The binder covers a patch of an acyl-CoA thioesterase from an unclassified member of the Cyanobacteriota, made up of an exposed strand, a neighboring helix and nearby loops. The binder, a 93-residue miniprotein, pairs its fourth strand with the target's strand and lays its helix alongside.

Target sequence: MTTSTHTTATFTPDQPYSFEYDVQIFDTDCYGVIWHGAYVKWLEMGRVDMLKHLGIDLKQMSDAHDIVFPVVEQNTRFRASGRFGDRVRLTTTFRLDGYKFFFTQQVVALPGRQRPAEQLLIEAQTTVVMVNLEGRLYRKLPDILYKLLLGDG

Starting binder: GARFRFDLPYGLVLIIVIEITTFRGDDGRLYRRATFIAKNYRRGEDEPLFKVTAIKDVPVDEDSRAPFARTFRPFLAEVEYLVATYQALAARQ

A model of the two together, with the target as the first chain:
């Protein structure tokens, strides 16, 4: 075996995970502009959904495997405003490198009646680690995640 | 800009920085940049337990001067959630 199990495990999904969403009134302020809390929620949903798509259910990891996934870094940049009536696409991908998940996400407003071309609204980078329920860092990819992401390899 | 320090239970410290700067973009326009940075430390340690950064740029000729607290309030809520998470983990020690 040429790859050491204690040095690095790496994984990047073949395709990003995406969903589209019609912006609702409850996502906006009284002027119909998307409020920043809506983006924060959508970014988290994207990460949770991406992991679940790959077989990683956060509640199951906590309940059955003593693994919690706290955020250790998040950088968010607001590029443009979105409004009620926009349809948005949230795209999530990540790179697992060793024991850290490096998520990259974007929210884009799609072309439509109120905007002629696709427009980037927000981009974010989020770093997530794994700890047990007592807060001790997993400095190696736990076996359950190795099997789920890297398979029978 | 403004810098805030909060001494929290279980030996934790939260530092929040809000900065407002002006720069000229590649398009030739002047922009105002509002930056929010929150870091949570275990007291006496250099590396933070978490860091949250948010940046918003507004062209100065479109600057509403609306309070940046409204822009960053959802990030304050997220930071409070993360603090509670790390406090819960620290309490189990």
């Amino acid at each position: 075996m040429t790859t050491s199990t204690h040095t690095t495990a790496t994984f990047t999904p073949d395709q990003p995970y995406s969903f589209e969403y019609d912006v609702q009134i409850f996502d906006t302020d009284c002027y119909g502009v998307i409020w920043h809390g809506a983006y924060v929620k959508w970014l988290e949903m994207g990460r949770v959904d991406m992991l679940k798509h790959l077989g990683i259910d956060l509640k199951q990891m906590s309940d059955a495997h003593d693994i919690v996934f706290p955020v250790v870094e998040q950088n968010t940049r607001f590029r443009a405003s979105g409004r009620f009536g926009d349809r948005v696409r949230l795209t999530t991908t990540f790179r697992l490198d060793g024991y850290k998940f490096f998520f990259t996400q974007q929210v884009v407003a799609l072309p439509g009646r109120q905007r002629p071309a696709e427009q980037l609204l927000i981009e974010a980078q989020t770093t997530v680690v794994m700890v047990n329920l007592e807060g001790r860092l997993y400095r190696k990819l736990p076996d359950i995640l190795y099997k789920l992401l890297l398979g029978d390899g | 800009g403004a810098r805030f320090r909060f001494d929290l239970p279980y030996g934790l410290v939260l530092i929040i920085v809000i900065e407002i700067t002006t720069f000229r973009g590649d398009d030739g326009r002047l922009y105002r940049r509002a930056t929010f940075i929150a870091k949570n430390y275990r007291r006496g340690e250099d590396e933070p337990l978490f860091k949250v950064t948010a940046i918003k740029d507004v062209p100065v000729d479109e600057d509403s001067r609306a309070p940046f607290a409204r822009t960053f309030r959802p990030f304050l809520a997220e930071v409070e959630y993360l603090v509670a998470t790390y406090q819960a983990l620290a309490a189990r020690q």

Every structure and binding outcome here is computed, and none is measured. Mutations are always in the binder, and each trial is compared with the current lead, initially the starting design.

## Trial 1

Is F75D/E78W predicted to be a tighter or a looser binder than the current lead?

Result: Much looser, with no reliable pose. In the lead, the binder's helix packs Phe75 against target Val40, Thr76 and Phe78, while its Glu78 hydrogen-bonds to target Gln74. Putting a charged aspartate on that largely nonpolar patch is probably costly, though the bulky tryptophan may contribute.

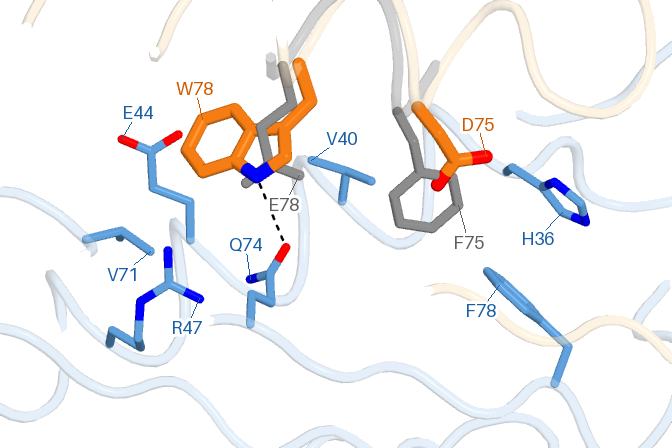
F75D/E78W near target Val40, Gln74 and Phe78, with old side chains gray, new ones orange and target residues blue. Here and below, any dashes link polar atoms that lie close in one sampled model; the text follows the consensus of the predictions, so the two can differ.

## Trial 2

Would I regret ordering F75N/E78L, going by predicted binding?

Result: Probably; it is far worse, and the model cannot place it confidently. Asparagine is neutral but polar, so it too may be a poor substitute for binder Phe75. Leucine cannot make Glu78's hydrogen bond.

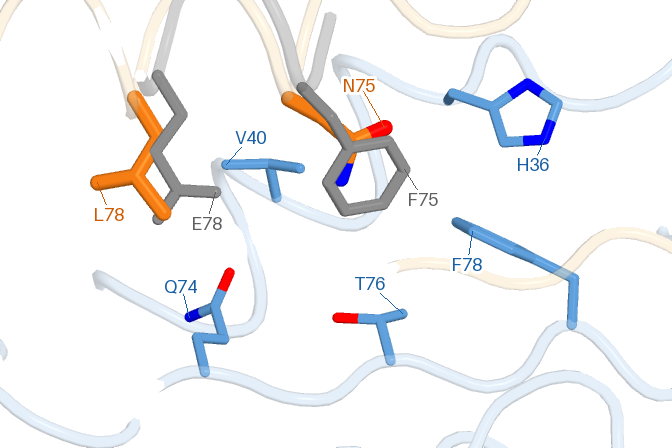
F75N/E78L near target Val40, Gln74, Thr76 and Phe78.

## Trial 3

True or false: K51E/L82I/L89I/R92A is predicted to outbind the current lead.

Result: False; it falls far behind, without a dependable pose. Binder Lys51 pairs through its backbone with target Val72 and Gln74. On the binder's helix, Leu82 rests on target Val71, Leu89 meets target Gly135, and Arg92 grazes the same loop. No single mutation can be blamed.

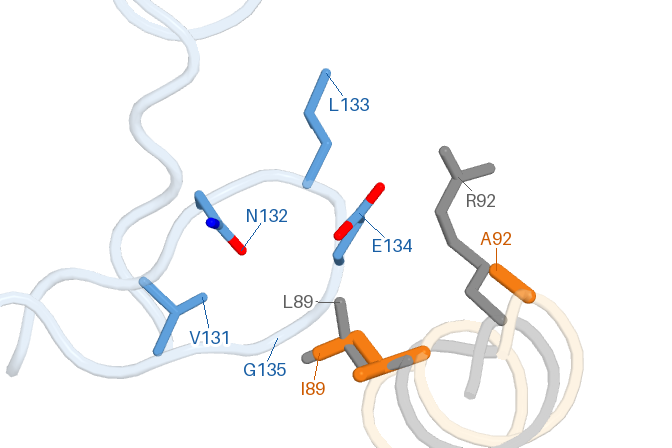
L89I/R92A overlaid on the earlier pose, beside target Val131 to Gly135.

## Trial 4

Would L49V/V52N be expected to raise or lower binding?

Result: Lower it, most likely. These strand positions only brush target Val72 and Gln74, before and after. Yet the pose shifts, and binder Thr71 and Pro74 lose contacts around target His36. The local contacts do not explain why.

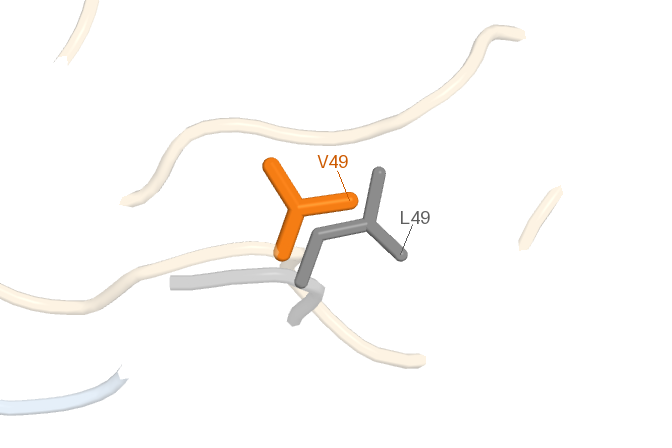
L49V, with no target residue close enough to draw.

## Trial 5

Is K56R/F75H/Y86H/L89I predicted to disrupt binding?

Result: Yes, severely, leaving no trustworthy pose. In the lead, binder Lys56 lies against target His36 and Phe78, and binder Tyr86 packs on target Pro70 while hydrogen-bonding to the Val71 backbone. Histidine is shorter than tyrosine and more polar than phenylalanine, so either histidine could be responsible, as could the other changes.

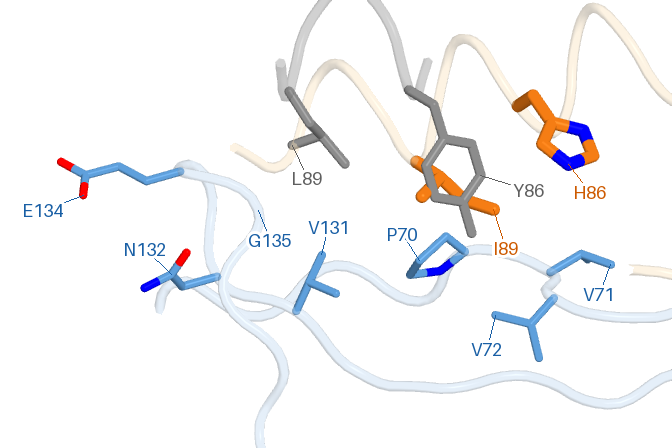
Y86H/L89I overlaid on the earlier pose, near target Pro70, Val71 and Gly135.

## Trial 6

Does L49I/K51F/P74N/F75Q bind more tightly or more loosely in the model?

Result: Far more loosely, and its placement is uncertain. Besides changing two strand residues, it replaces binder Pro74, which sits against target Trp35, His36 and Gly37. Another polar residue at binder position 75 again accompanies a large loss.

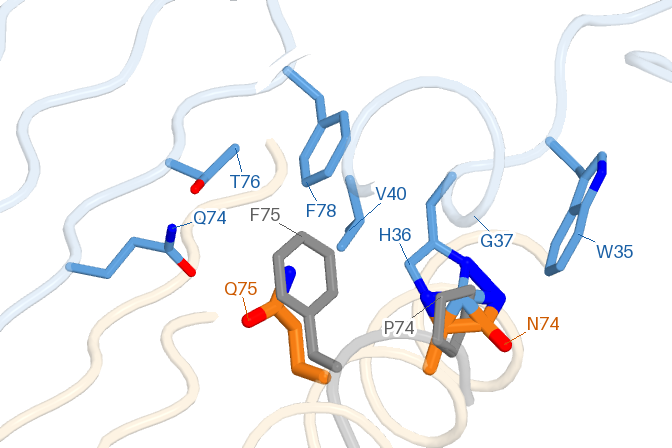
P74N/F75Q near target Trp35, His36, Val40 and Phe78.

## Trial 7

On predicted binding, is A54Q/K56L an order I'd regret?

Result: Probably, as binding gets worse. Binder Gln54 packs against target Thr76 and Phe78, which alanine hardly reached, but Leu56 keeps none of lysine's steady contacts. The binder's helix gains contacts with target Phe78 and Glu44 and loses others with His36, Gly37 and Val40. Those losses apparently outweigh the gains.

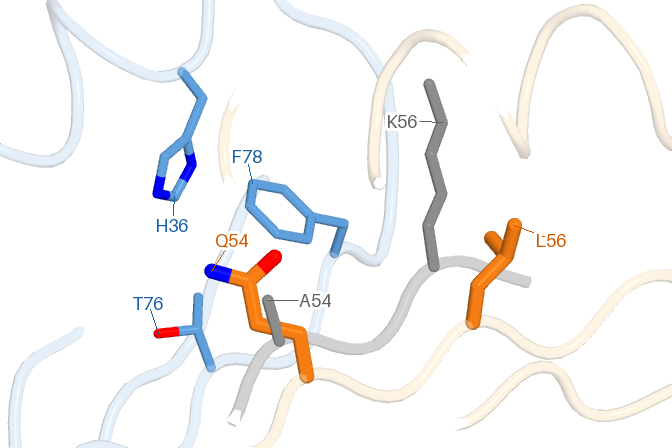
A54Q/K56L near target His36, Thr76 and Phe78.

## Trial 8

True or false: I55V/P74E/E78Y/Y86F would be expected to outperform the current lead.

Result: False, it would underperform. Binder Tyr78 reaches target Val40 and keeps the Gln74 hydrogen bond, while binder Glu74 lies against target His36 and Phe78. However, binder Val55 no longer packs on target Arg77, and Phe86 lacks the hydroxyl that bonded to target Val71. Binder Phe75 also leaves target Val40 and Thr76.

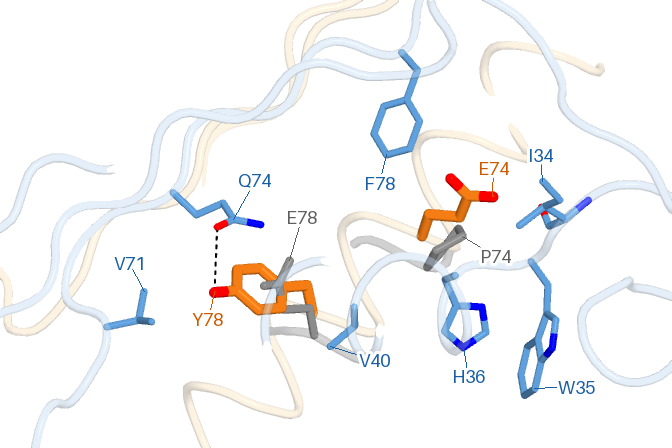
P74E/E78Y near target His36, Val40 and Gln74, with the old binder overlaid on the new pose.

## Trial 9

Should K51F/V52N raise or lower predicted binding?

Result: Lower it sharply, with no convincing pose. Both positions lie where the two strands pair, near target Val72 and Gln74. V52N did less harm in trial 4, which casts suspicion on K51F, although Lys51's backbone bonds alone do not explain a side-chain preference.

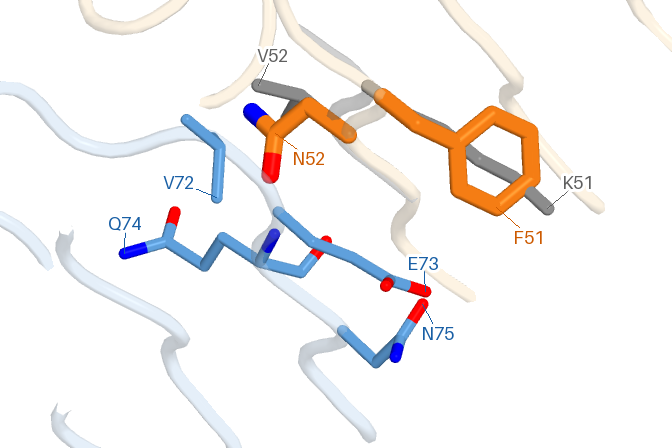
K51F/V52N overlaid on the earlier pose, beside target Val72 to Asn75.

## Trial 10

Would F50H/A54L disrupt the modelled binding?

Result: Yes, badly; no clear pose emerges. Binder Phe50 covers target Val72, a nonpolar contact that histidine probably makes less well. Leucine also adds bulk at binder position 54, near target Thr76 and Phe78.

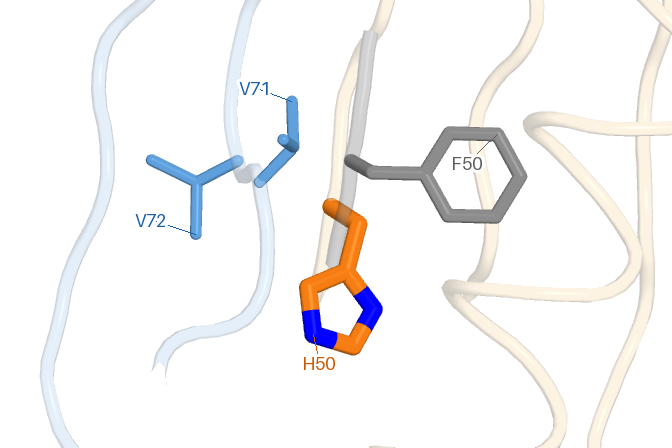
F50H overlaid on the earlier pose, near target Val71 and Val72.

## Trial 11

Is T53R/F75M computed to be tighter or looser than the current lead?

Result: Neither; predicted affinity is about the same. Binder Arg53 preserves threonine's strand pairing and its contacts with target Asn75. Binder Met75 keeps only target Phe78 from the original patch. Unlike the polar replacements, methionine seems tolerated, suggesting that nonpolar character matters more here than a ring.

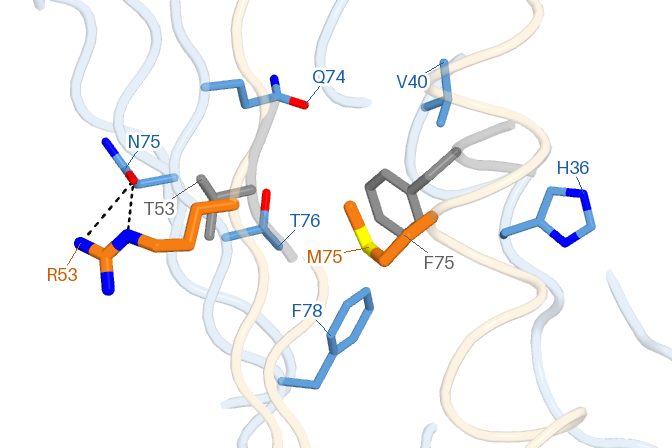
T53R/F75M near target Asn75, Thr76 and Phe78.

## Trial 12

Judging by the prediction, would I regret ordering I55L/L89P?

Result: Probably; binding is much worse and the pose unresolved. Binder Ile55 pairs with target Thr76 and Phe78 and packs on Arg77. Leucine favors strands less than isoleucine does, and proline at position 89 may distort the binder's helix.

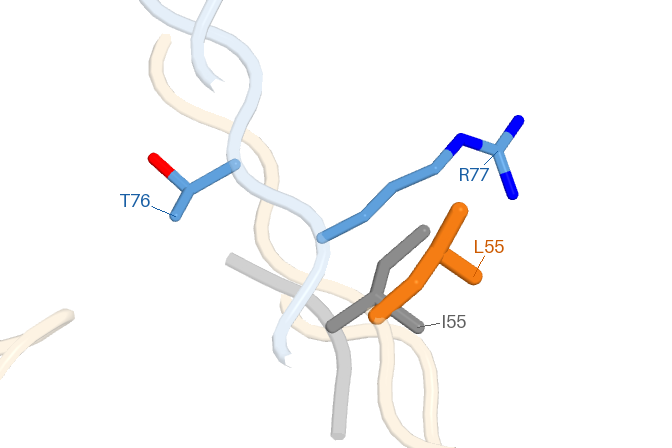
I55L beside target Thr76 and Arg77.

## Trial 13

True or false: F50L/I55V beats the current lead in predicted binding.

Result: False, by a wide margin, and it cannot be docked with confidence. Both mutations shrink binder side chains that cover the target's strand, at Val72 and Arg77. The I55V variant in trial 8 still held a pose, so losing Phe50 may be the greater problem.

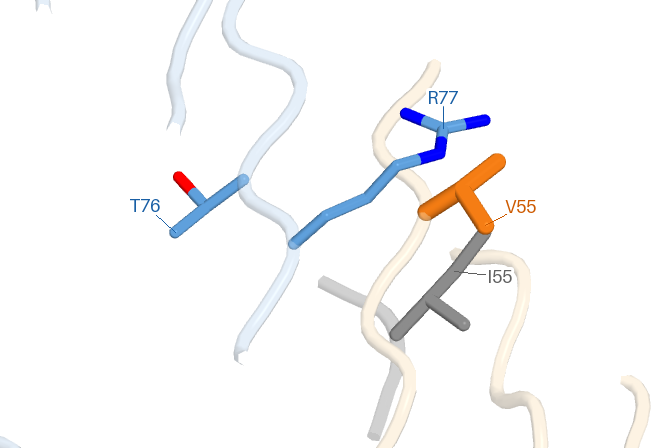
I55V overlaid on the earlier pose, beside target Thr76 and Arg77.

## Trial 14

Is E78M/L82N expected to raise or lower binding?

Result: Raise it greatly, and this becomes the current lead. Binder position 78 trades its hydrogen bond to target Gln74 for packing on Val40 and Thr76, where flexible, nonpolar methionine plausibly fits well. Binder Asn82 maintains contact with target Val71.

Binder Ala54 now packs on target Phe78, and Lys56 bonds to that residue's backbone. Some contacts around target His36 disappear, and binder Arg33 approaches the like-charged target Arg77. The two mutations share the credit.

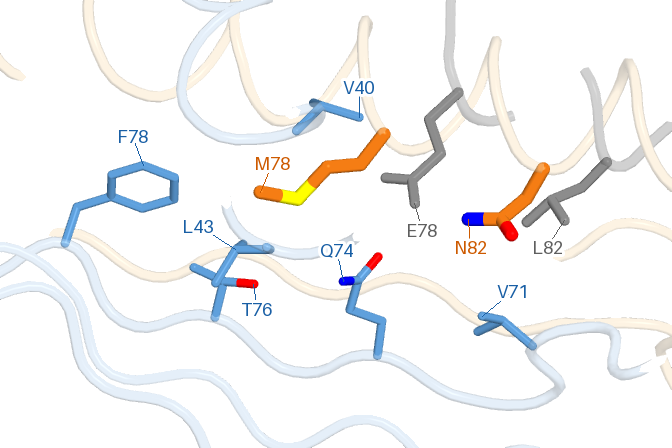
E78M/L82N near target Val40, Val71, Gln74 and Thr76.

## Trial 15

Does the model expect P74A/R92N to disrupt binding?

Result: No, it enhances binding, and both mutations carry forward. Binder Ala74 keeps the contacts proline now makes with target His36 and Phe78, and alanine generally suits a helix better. Binder Asn92 retains arginine's hydrogen bond to the target Leu133 backbone, though not its packing. Binder Leu89 gains target Pro70 and Leu133, perhaps offsetting contacts lost elsewhere on the helix.

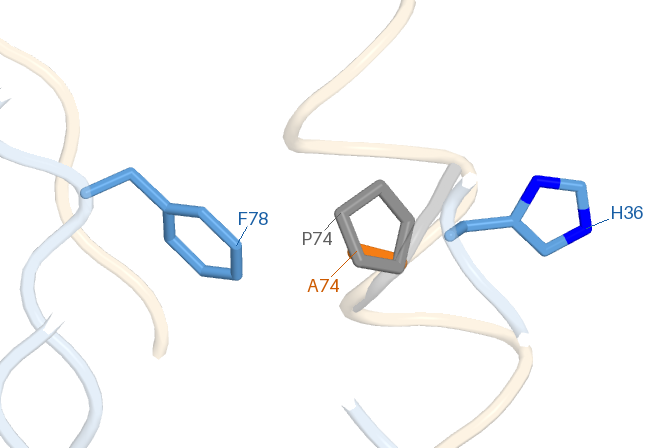
P74A near target His36 and Phe78.

## Trial 16

Is K56E/N92R a tighter or a looser binder by prediction?

Result: Looser. Binder Glu56 still touches target Phe78 but loses the bond to its backbone; glutamate's side chain cannot donate a hydrogen bond as lysine's can. Binder Arg92 packs on target Leu133 without asparagine's hydrogen bond, and binder Leu89 loses Leu133. Either site could account for the decline.

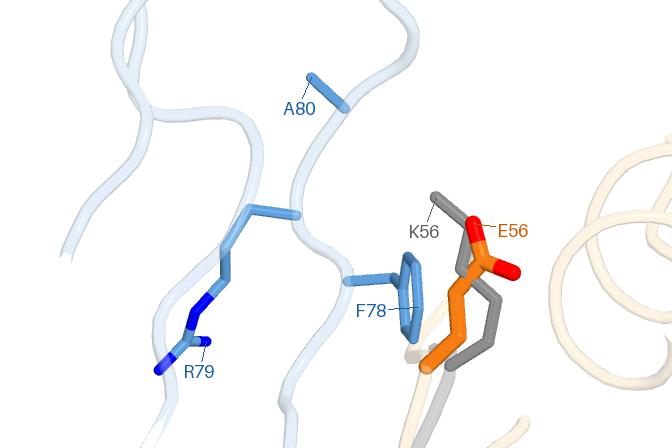
K56E near target Phe78, Arg79 and Ala80.

## Trial 17

Would R33E/P67A/T71V/Y81S be a regrettable order, as far as computed binding goes?

Result: No, it improves binding and becomes the current lead. Glu33, on the binder's third strand, forms a salt bridge with target Arg77, where arginine offered only a like charge. Binder Asp57 also bridges to Arg77, and binder Arg70 to target Asp29.

On the binder's helix, Val71 keeps threonine's contact with target Phe78, position 67 still makes no steady contact, and Ser81 gives up tyrosine's bond to target Glu44. Better charge matching is a plausible cause, but is not tested alone.

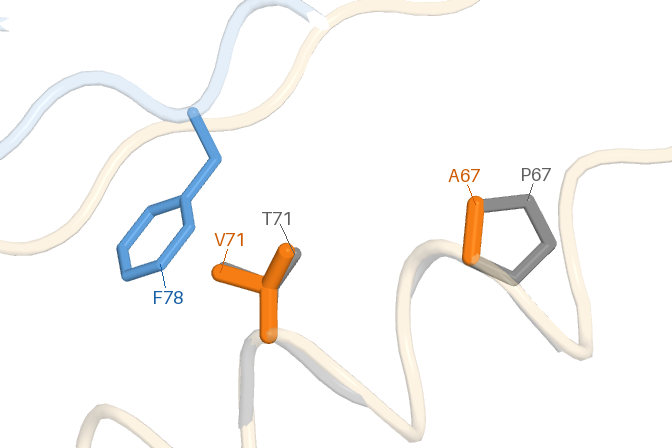
P67A/T71V with target Phe78.

## Trial 18

True or false: E33I/K56R/M78A/T85A is predicted to outperform the current lead.

Result: False, it would underperform. Binder Ile33 cannot bridge to target Arg77, and Arg56 loses the bond to the target Phe78 backbone. Ala78 is too short to keep methionine's packing on target Val40, Thr76 and Phe78, while Ala85 loses target Pro70. Binder Asn82's hydrogen bond to target Gln74 also goes.

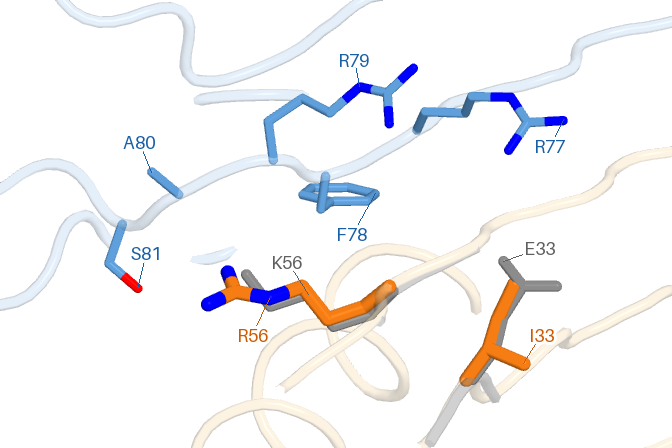
E33I/K56R near target Arg77, Phe78 and Arg79.

## What the predictions favor

The best design is that of trial 17, carrying R33E/P67A/T71V/P74A/E78M/Y81S/L82N/R92N. It has a confidently modelled interface and is predicted to bind far better than the start.

Final binder: GARFRFDLPYGLVLIIVIEITTFRGDDGRLYREATFIAKNYRRGEDEPLFKVTAIKDVPVDEDSRAAFARVFRAFLAMVESNVATYQALAANQ

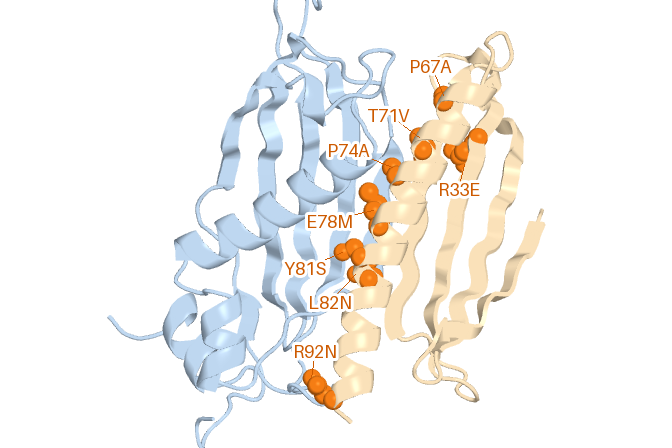
The final complex, with the target pale blue, the binder pale orange and side chains that differ from the start as orange spheres.

Most mutations come in groups, so individual preferences are inferences. The predictions favor a strand that pairs binder Lys51, Thr53 and Ile55 with target Val72 to Phe78. Along it, they favor Phe50 over target Val72, isoleucine at 55 against target Arg77, and Lys56 bonding to the target Phe78 backbone.

The target's Val40, Thr76 and Phe78 patch appears to want nonpolar cover, supplied by binder Met78, with Val71 and Ala74 against Phe78. Farther along the binder's helix, Asn82 bonds to target Gln74, Tyr86 to the target Val71 backbone and Asn92 to the target Leu133 backbone, while Leu89 packs against the target's loops. At the rim, acidic binder residues 33 and 57 complement target Arg77, and binder Arg70 complements target Asp29.

The predictions argue against polar residues at binder position 75, even though Phe75 is not among the final design's main contacts. They also discourage replacing binder Phe50, Lys51, Ile55, Lys56, Tyr86 or Leu89, trimming Met78 to alanine, or leaving a positive charge facing target Arg77.